Researcher: The site on this PadR-family transcription regulator N-terminal domain, from Bacillota, mixes tyrosines and aliphatic side chains with exposed backbone and polar edges. How does a helical minibinder cover the greasy parts while satisfying the polar ones?

Target: MTDKDTPLTEAVYYILLALRKPNHGYGIIQEVERLTGGRVMLGAGTLYGAIQTLEKKMWIEIYSVDTASRKKKEYVITDRGRAAFEAERARLKELLRNAELMEELE

Starting binder: SAAEAAEDEIVDGFVELLDDLLEFAAEEMTEAELEEWAEKQYKSAAKGLSRRGKRRLHRLVRRALRRVLRRMRRRRQ

Backbone model:
Amino acid sequence: MTDKDTPLTEAVYYILLALRKPNHGYGIIQEVERLTGGRVMLGAGTLYGAIQTLEKKMWIEIYSVDTASRKKKEYVITDRGRAAFEAERARLKELLRNAELMEELE
Amino acid sequence: SAAEAAEDEIVDGFVELLDDLLEFAAEEMTEAELEEWAEKQYKSAAKGLSRRGKRRLHRLVRRALRRVLRRMRRRRQ
Repeated sequence: MTDKDTPLTEAVYYILLALRKPNHGYGIIQEVERLTGGRVMLGAGTLYGAIQTLEKKMWIEIYSVDTASRKKKEYVITDRGRAAFEAERARLKELLRNAELMEELE
Repeated sequence: SAAEAAEDEIVDGFVELLDDLLEFAAEEMTEAELEEWAEKQYKSAAKGLSRRGKRRLHRLVRRALRRVLRRMRRRRQ
């Protein structure tokens, strides 16, 4: 994980989290909504842009293609994507810790 | 022009994804809900497109939606 890959957008963060297990595009939208209590409701446009970017970075990959129907792609996070996600998670922990330390110094 | 071709490519890729999304969403939504959802996705995705791009996107979204709605109606017969 390099400095050119951080910070992740909130959408990318949650999409990677929703792809810990193979999932299709609509399922990602539903999982992100569920995880955030309805606060994050991904639009199809945001999802498309994120998928294009994440595939280009090899952070996600196509897991399966349903040949019985022409459009049932699933995606899943890769090892590179997991590394990127964990680096962002560490960055967020540092930010929170520093804010908490500042409050303690009041 | 090159700008129009680039916009068309973005629109086409988006519509390909949206077609997949509509097929899955149709399993969980009524026809009215799906129509509303698709229109919402169009409005969000249309931001930043040229007037030509918006019209083209809307046409393609409506076409995809009609295909899925027809499929839903046949299953109910």

Modeller: The structures here are computed, so every effect on binding is a prediction. Initially, the binder's first helix lays F14, L17 and L21 across a patch that includes the target's A44, L47 and Y48. Binder F24, A25 and E28 lie around target Y26 and Q30, while Q41 on the second helix hydrogen-bonds to the backbone of target A44.

Researcher: What does L17M do in the first helix?

Modeller: Predicted binding is reduced. Leucine rests against target L47 and Y48, and methionine keeps both while also reaching I51. The contacts don't explain the drop, though a more flexible chain may cost more to hold in place.

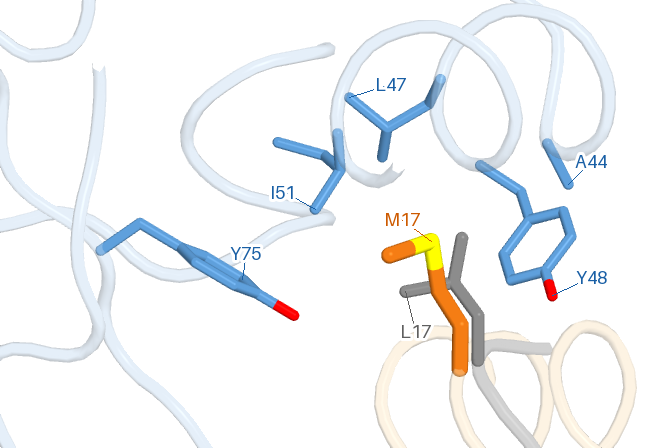
L17M beside target L47, Y48 and I51, with the old side chain gray, the new one orange and target residues blue. Throughout, dashed lines are the polar contacts of just the one model drawn; some don't hold up in repeat predictions, and the text doesn't count them.

Researcher: And E31D, in the second helix?

Modeller: It scores above the starting binder and is carried forward. Neither acid makes a lasting contact with the target, so the interface offers no explanation.

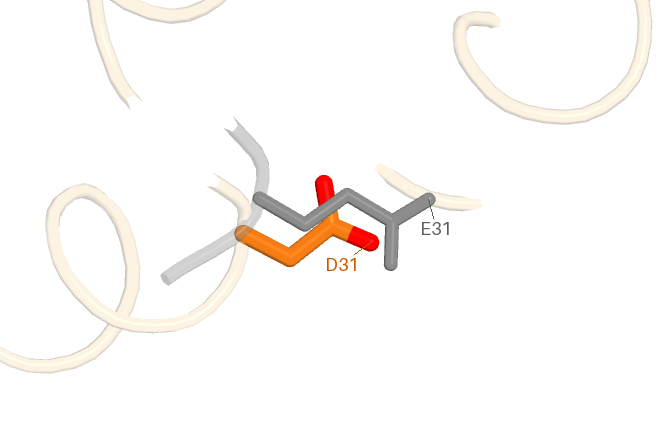
E31D, with no target residue close enough to draw.

Researcher: What about L17I?

Modeller: That is much less likely to bind than the best design so far, by the model. Isoleucine keeps target Y48 but loses L47. Branching next to the backbone probably puts its bulk in the wrong place to reach both.

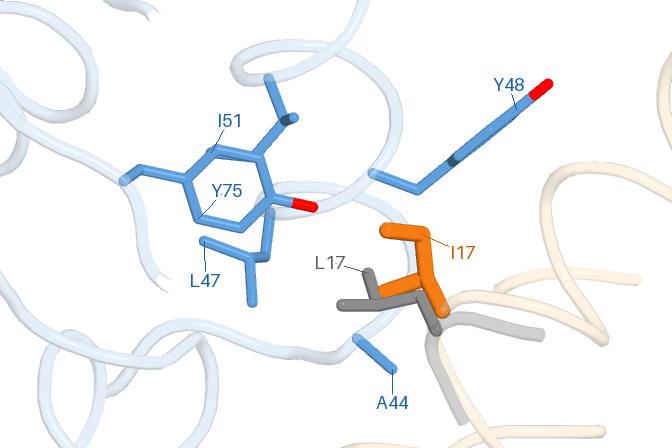
L17I with target L47, Y48 and I51.

Researcher: How does F24G fare, further along that helix?

Modeller: Predicted binding improves, and the substitution stays. Phenylalanine lies against target H24, Y26 and K72, whereas glycine only grazes Y26. Lost contact doesn't explain a gain, but the ring may have been crowding this fairly polar edge.

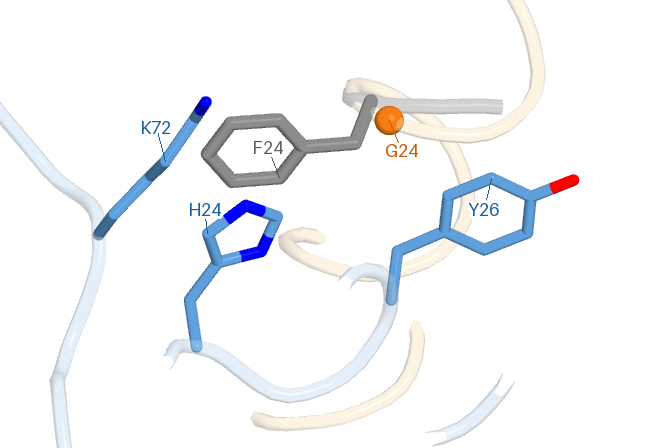
F24G with target H24, Y26 and K72.

Researcher: Does I10K change anything?

Modeller: Predicted binding is about the same, so I10 remains. Both side chains only brush target Y48, which may be why a charge is tolerated.

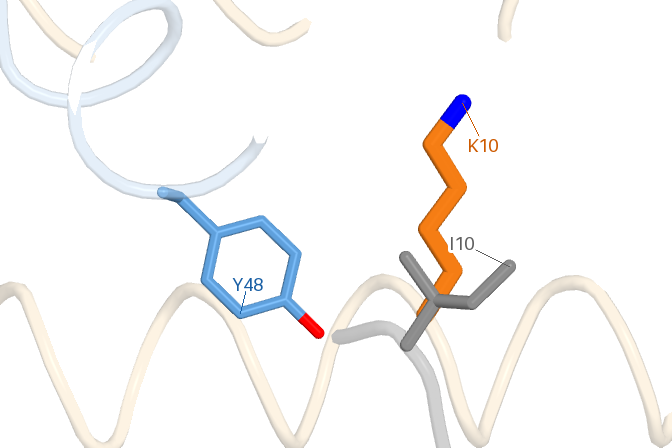
I10K beside target Y48.

Researcher: What happens with F14I, L21R and E28W together?

Modeller: They score far below the best design so far, and the model cannot place the binder reliably. Previously, F14 covered target A44, G45 and Y48, L21 sat among G25, Y26, I29, A44 and L47, and E28 hydrogen-bonded to Y26 and Q30. Burying arginine in that largely nonpolar hollow could be costly, but this step cannot separate the substitutions.

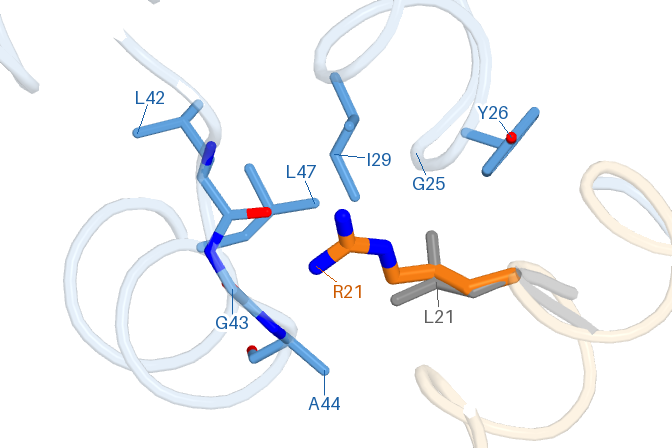
L21R, laid onto the earlier design's pose, with target G25, Y26, I29, A44 and L47.

Researcher: And F14W alone?

Modeller: The model makes it less likely to bind. Tryptophan keeps target A44 and Y48 but loses G45, even as binder D20 gains hydrogen bonds to target H24 and the G25 backbone. The larger ring may sit awkwardly against this stretch of small residues.

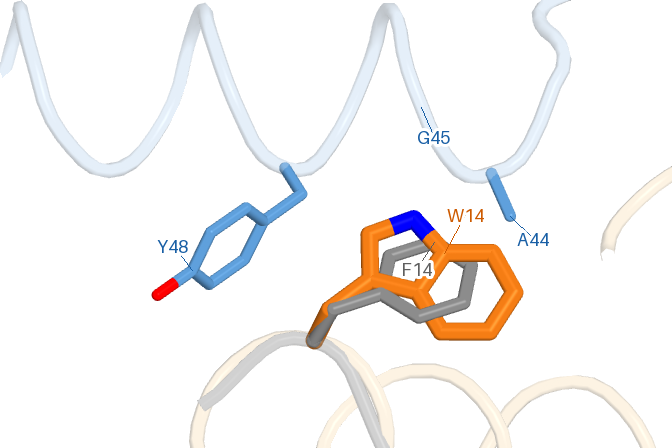
F14W with target A44, G45 and Y48.

Researcher: What do E16K, L21I and A25S do together?

Modeller: Predicted binding falls sharply, with no dependable arrangement of the complex. Binder E16 was just within reach of target K73, L21 filled the hollow, and A25 touched target Y26. Like charges near K73, altered branching and an added hydroxyl could each contribute.

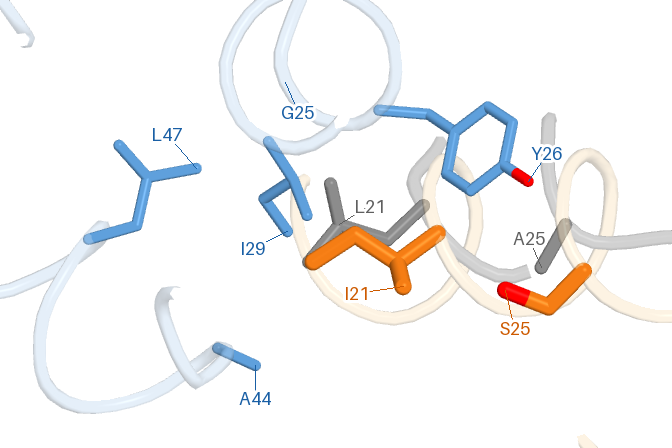
L21I and A25S with target G25, Y26, I29, A44 and L47.

Researcher: What about G13L, also in the first helix?

Modeller: It scores far below the best design so far. Leucine, like glycine, only skims target Y48, while neighbouring binder F14 loses target G45. The added bulk may shift the helix without making useful contact of its own.

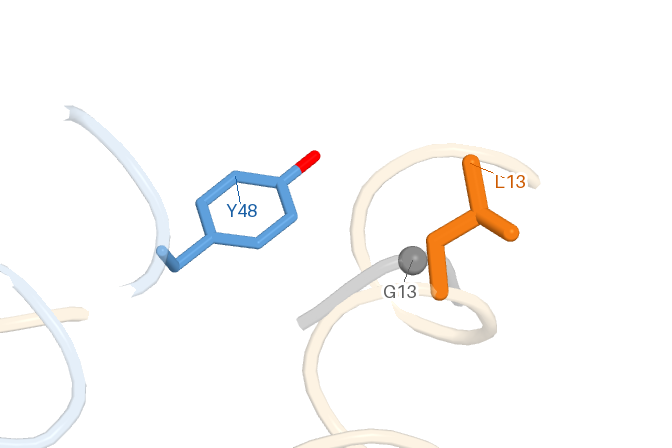
G13L beside target Y48.

Researcher: How about E16M, L18A and E28G?

Modeller: That combination is much less likely to bind, by the model, and its placement is uncertain. It removes the acid near target K73, trims a leucine that brushed target A44, and deletes the side chain bonding to Y26 and Q30. Their individual costs are unknown.

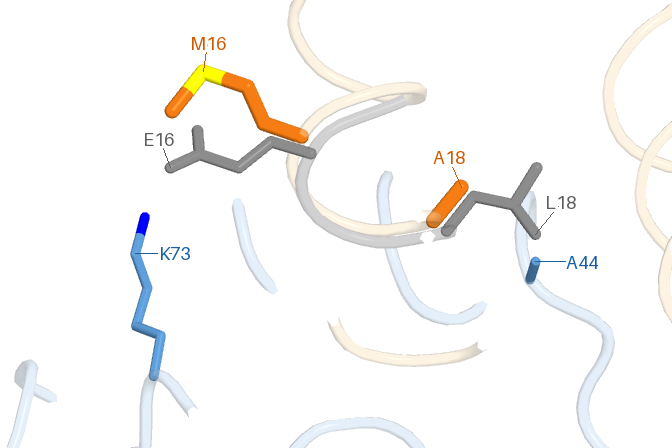
E16M and L18A with target A44 and K73.

Researcher: And F14M with S44D and A45L, spanning both helices?

Modeller: Predicted binding is improved, and all are carried forward. Binder positions 44 and 45 previously had no steady contact. Now D44 hydrogen-bonds to the backbone of target A44 and G45, and L45 covers those residues and Y48, as F14 used to. M14 keeps only Y48. Binder I10 also settles against Y48, and D20 bonds to target H24. The second helix appears to take over part of the patch, with aspartate well suited to exposed backbone NH groups, but no substitution can be credited alone.

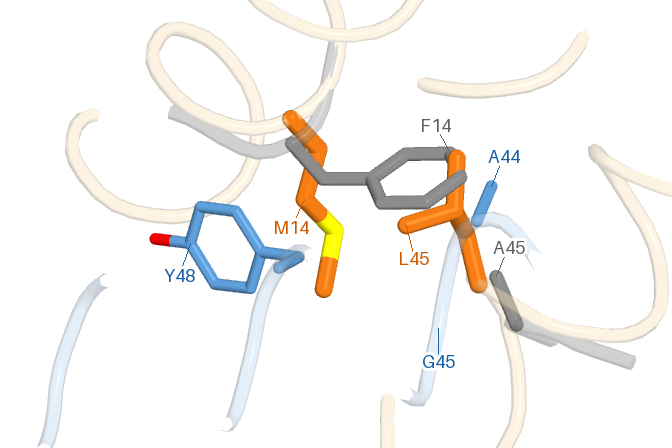
F14M and A45L with target A44, G45 and Y48.

Researcher: On that background, what does L21Y do?

Modeller: It greatly reduces predicted binding. Tyrosine keeps target G25, I29 and A44 but trades Y26 for L47. Meanwhile, binder L17 loses L47 and I10 loses Y48, suggesting that the ring is too large and displaces its neighbours.

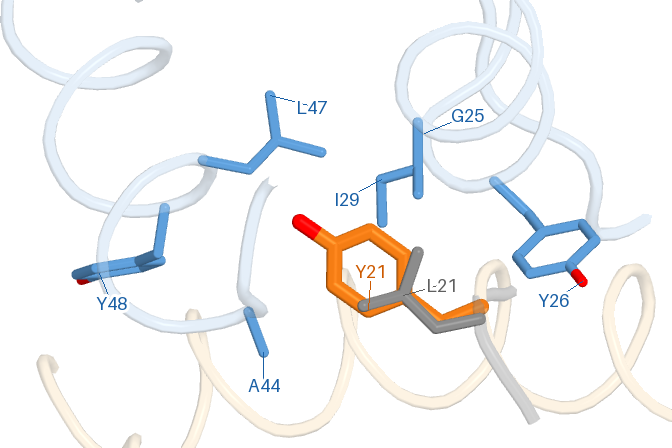
L21Y with target G25, Y26, I29, A44, L47 and Y48.

Researcher: And L21A?

Modeller: This also scores far below the best design so far. Alanine reaches only target Y26, presumably leaving the hollow empty. Binder D20 loses its bond to the target G25 backbone and its packing against H24, and E28 no longer leans on Y26. Leucine seems to have the size that seats this helix.

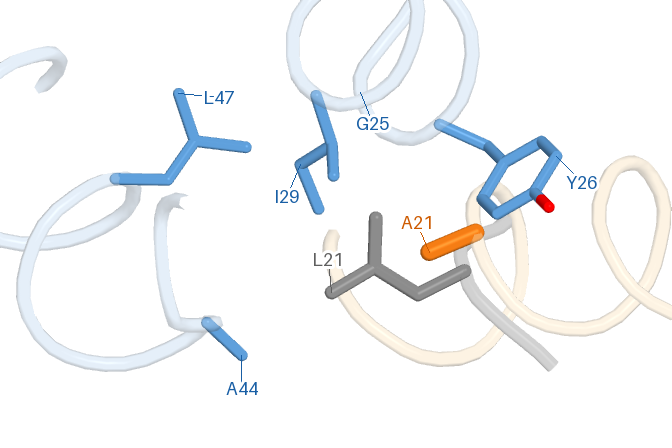
L21A with target G25, Y26, I29, A44 and L47.

Researcher: What comes of M14L, E28L and D44K?

Modeller: By the model, the binder is far less likely to bind, and no trustworthy pose emerges. M14 lay against target Y48, E28 bonded to Y26 and Q30, and D44 bonded to the target backbone. Neither leucine nor lysine can accept hydrogen bonds through its side chain, a plausible cause, though the effects are not separated.

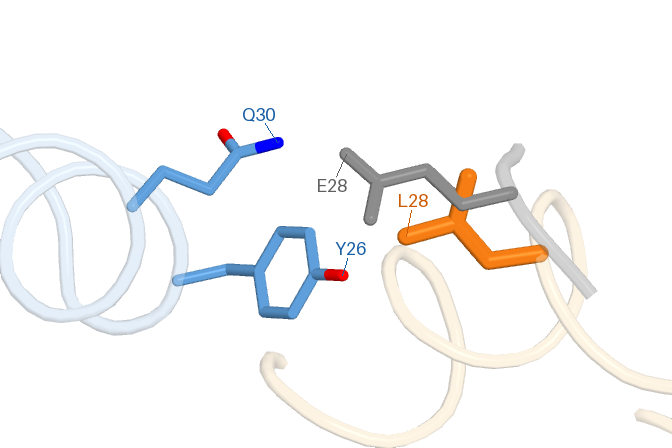
E28L with target Y26 and Q30.

Researcher: How does D20I do in the first helix?

Modeller: Predicted binding drops. Aspartate hydrogen-bonds to target H24 and the G25 backbone, whereas isoleucine simply rests against H24 and K73. Nonpolar contact apparently cannot repay the lost bonds.

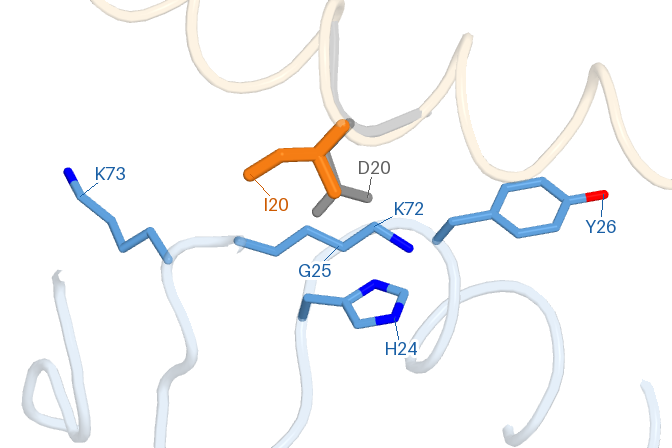
D20I with target H24, G25, Y26, K72 and K73.

Researcher: What about E28D?

Modeller: It scores roughly level with the best design so far, and E28 is retained. The shorter acid keeps the hydrogen bond to target Y26 but loses its packing there and the bond to Q30. Elsewhere, the binder's I10 backbone bonds to target Y48 and D44 nestles against target G45, perhaps compensating.

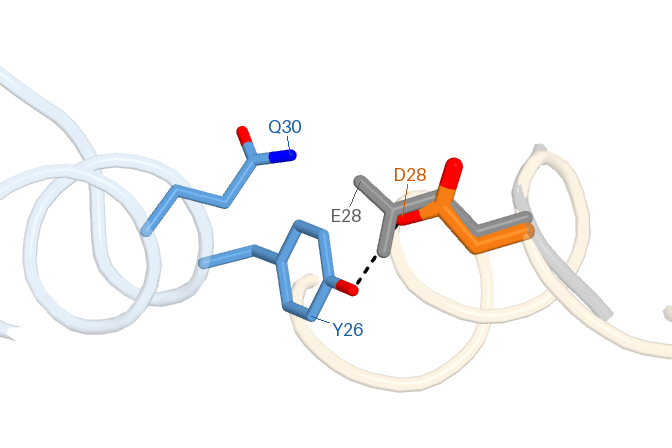
E28D with target Y26 and Q30.

Researcher: And L17Y, E23A and D44Q together?

Modeller: Predicted binding is much reduced. Tyrosine keeps target L47 and Y48, adding A44 and a bond to the Y48 backbone. Glutamine keeps aspartate's backbone bonds and adds one to target T46, while alanine gives up a faint contact with target K72. Binder M29 reaches target Y26, but I10 loses Y48 and D20 loses H24. The new contacts may come at the price of a shifted helix, though no single cause is isolated.

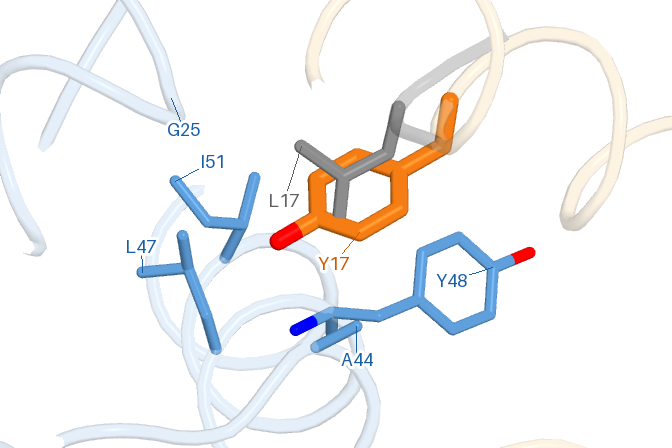
L17Y with target G25, A44, L47, Y48 and I51.

Researcher: Which design comes out best overall?

Modeller: The one carrying F14M, F24G, E31D, S44D and A45L. It scores far above the start, with a confidently predicted interface.

Final binder: SAAEAAEDEIVDGMVELLDDLLEGAAEEMTDAELEEWAEKQYKDLAKGLSRRGKRRLHRLVRRALRRVLRRMRRRRQ

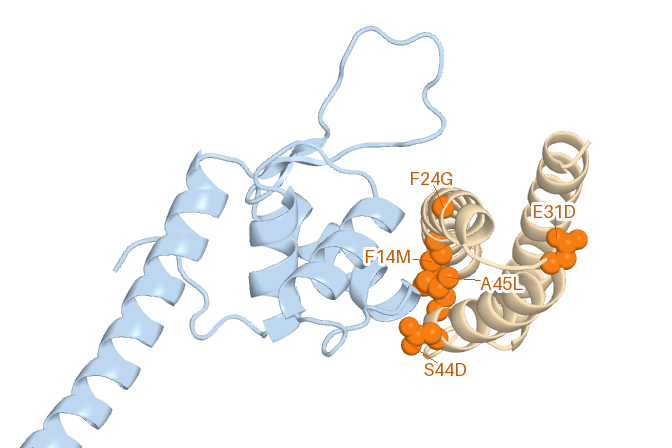
The final complex, with the target pale blue, the binder pale orange and side chains that differ from the start as orange spheres.

Researcher: So what does this target want from a binder?

Modeller: The predictions favor a closely fitted nonpolar centre. Binder L17 covers target L47 and Y48, and L21 fills the hollow by target G25, Y26, I29 and A44. Leucine does best among the residues tried at both positions. Binder I10, M14 and L45 gather around target Y48, while A25 meets Y26.

Around that centre, they favor hydrogen-bonding side chains, mostly acids: binder D20 for target H24 and the G25 backbone, glutamate or aspartate at 28 for Y26, and Q41 and D44 for the backbone around target A44. Binder E16 also forms a salt bridge with target K73. Support for D44, M14 and L45 comes as a group, and the benefit of D31 is unexplained.

They favor glycine over leucine at binder position 13 and over phenylalanine at 24. Avoid tryptophan at 14, a nonpolar replacement at 20, and reshaping either central leucine, since extra contacts do not by themselves improve predicted binding.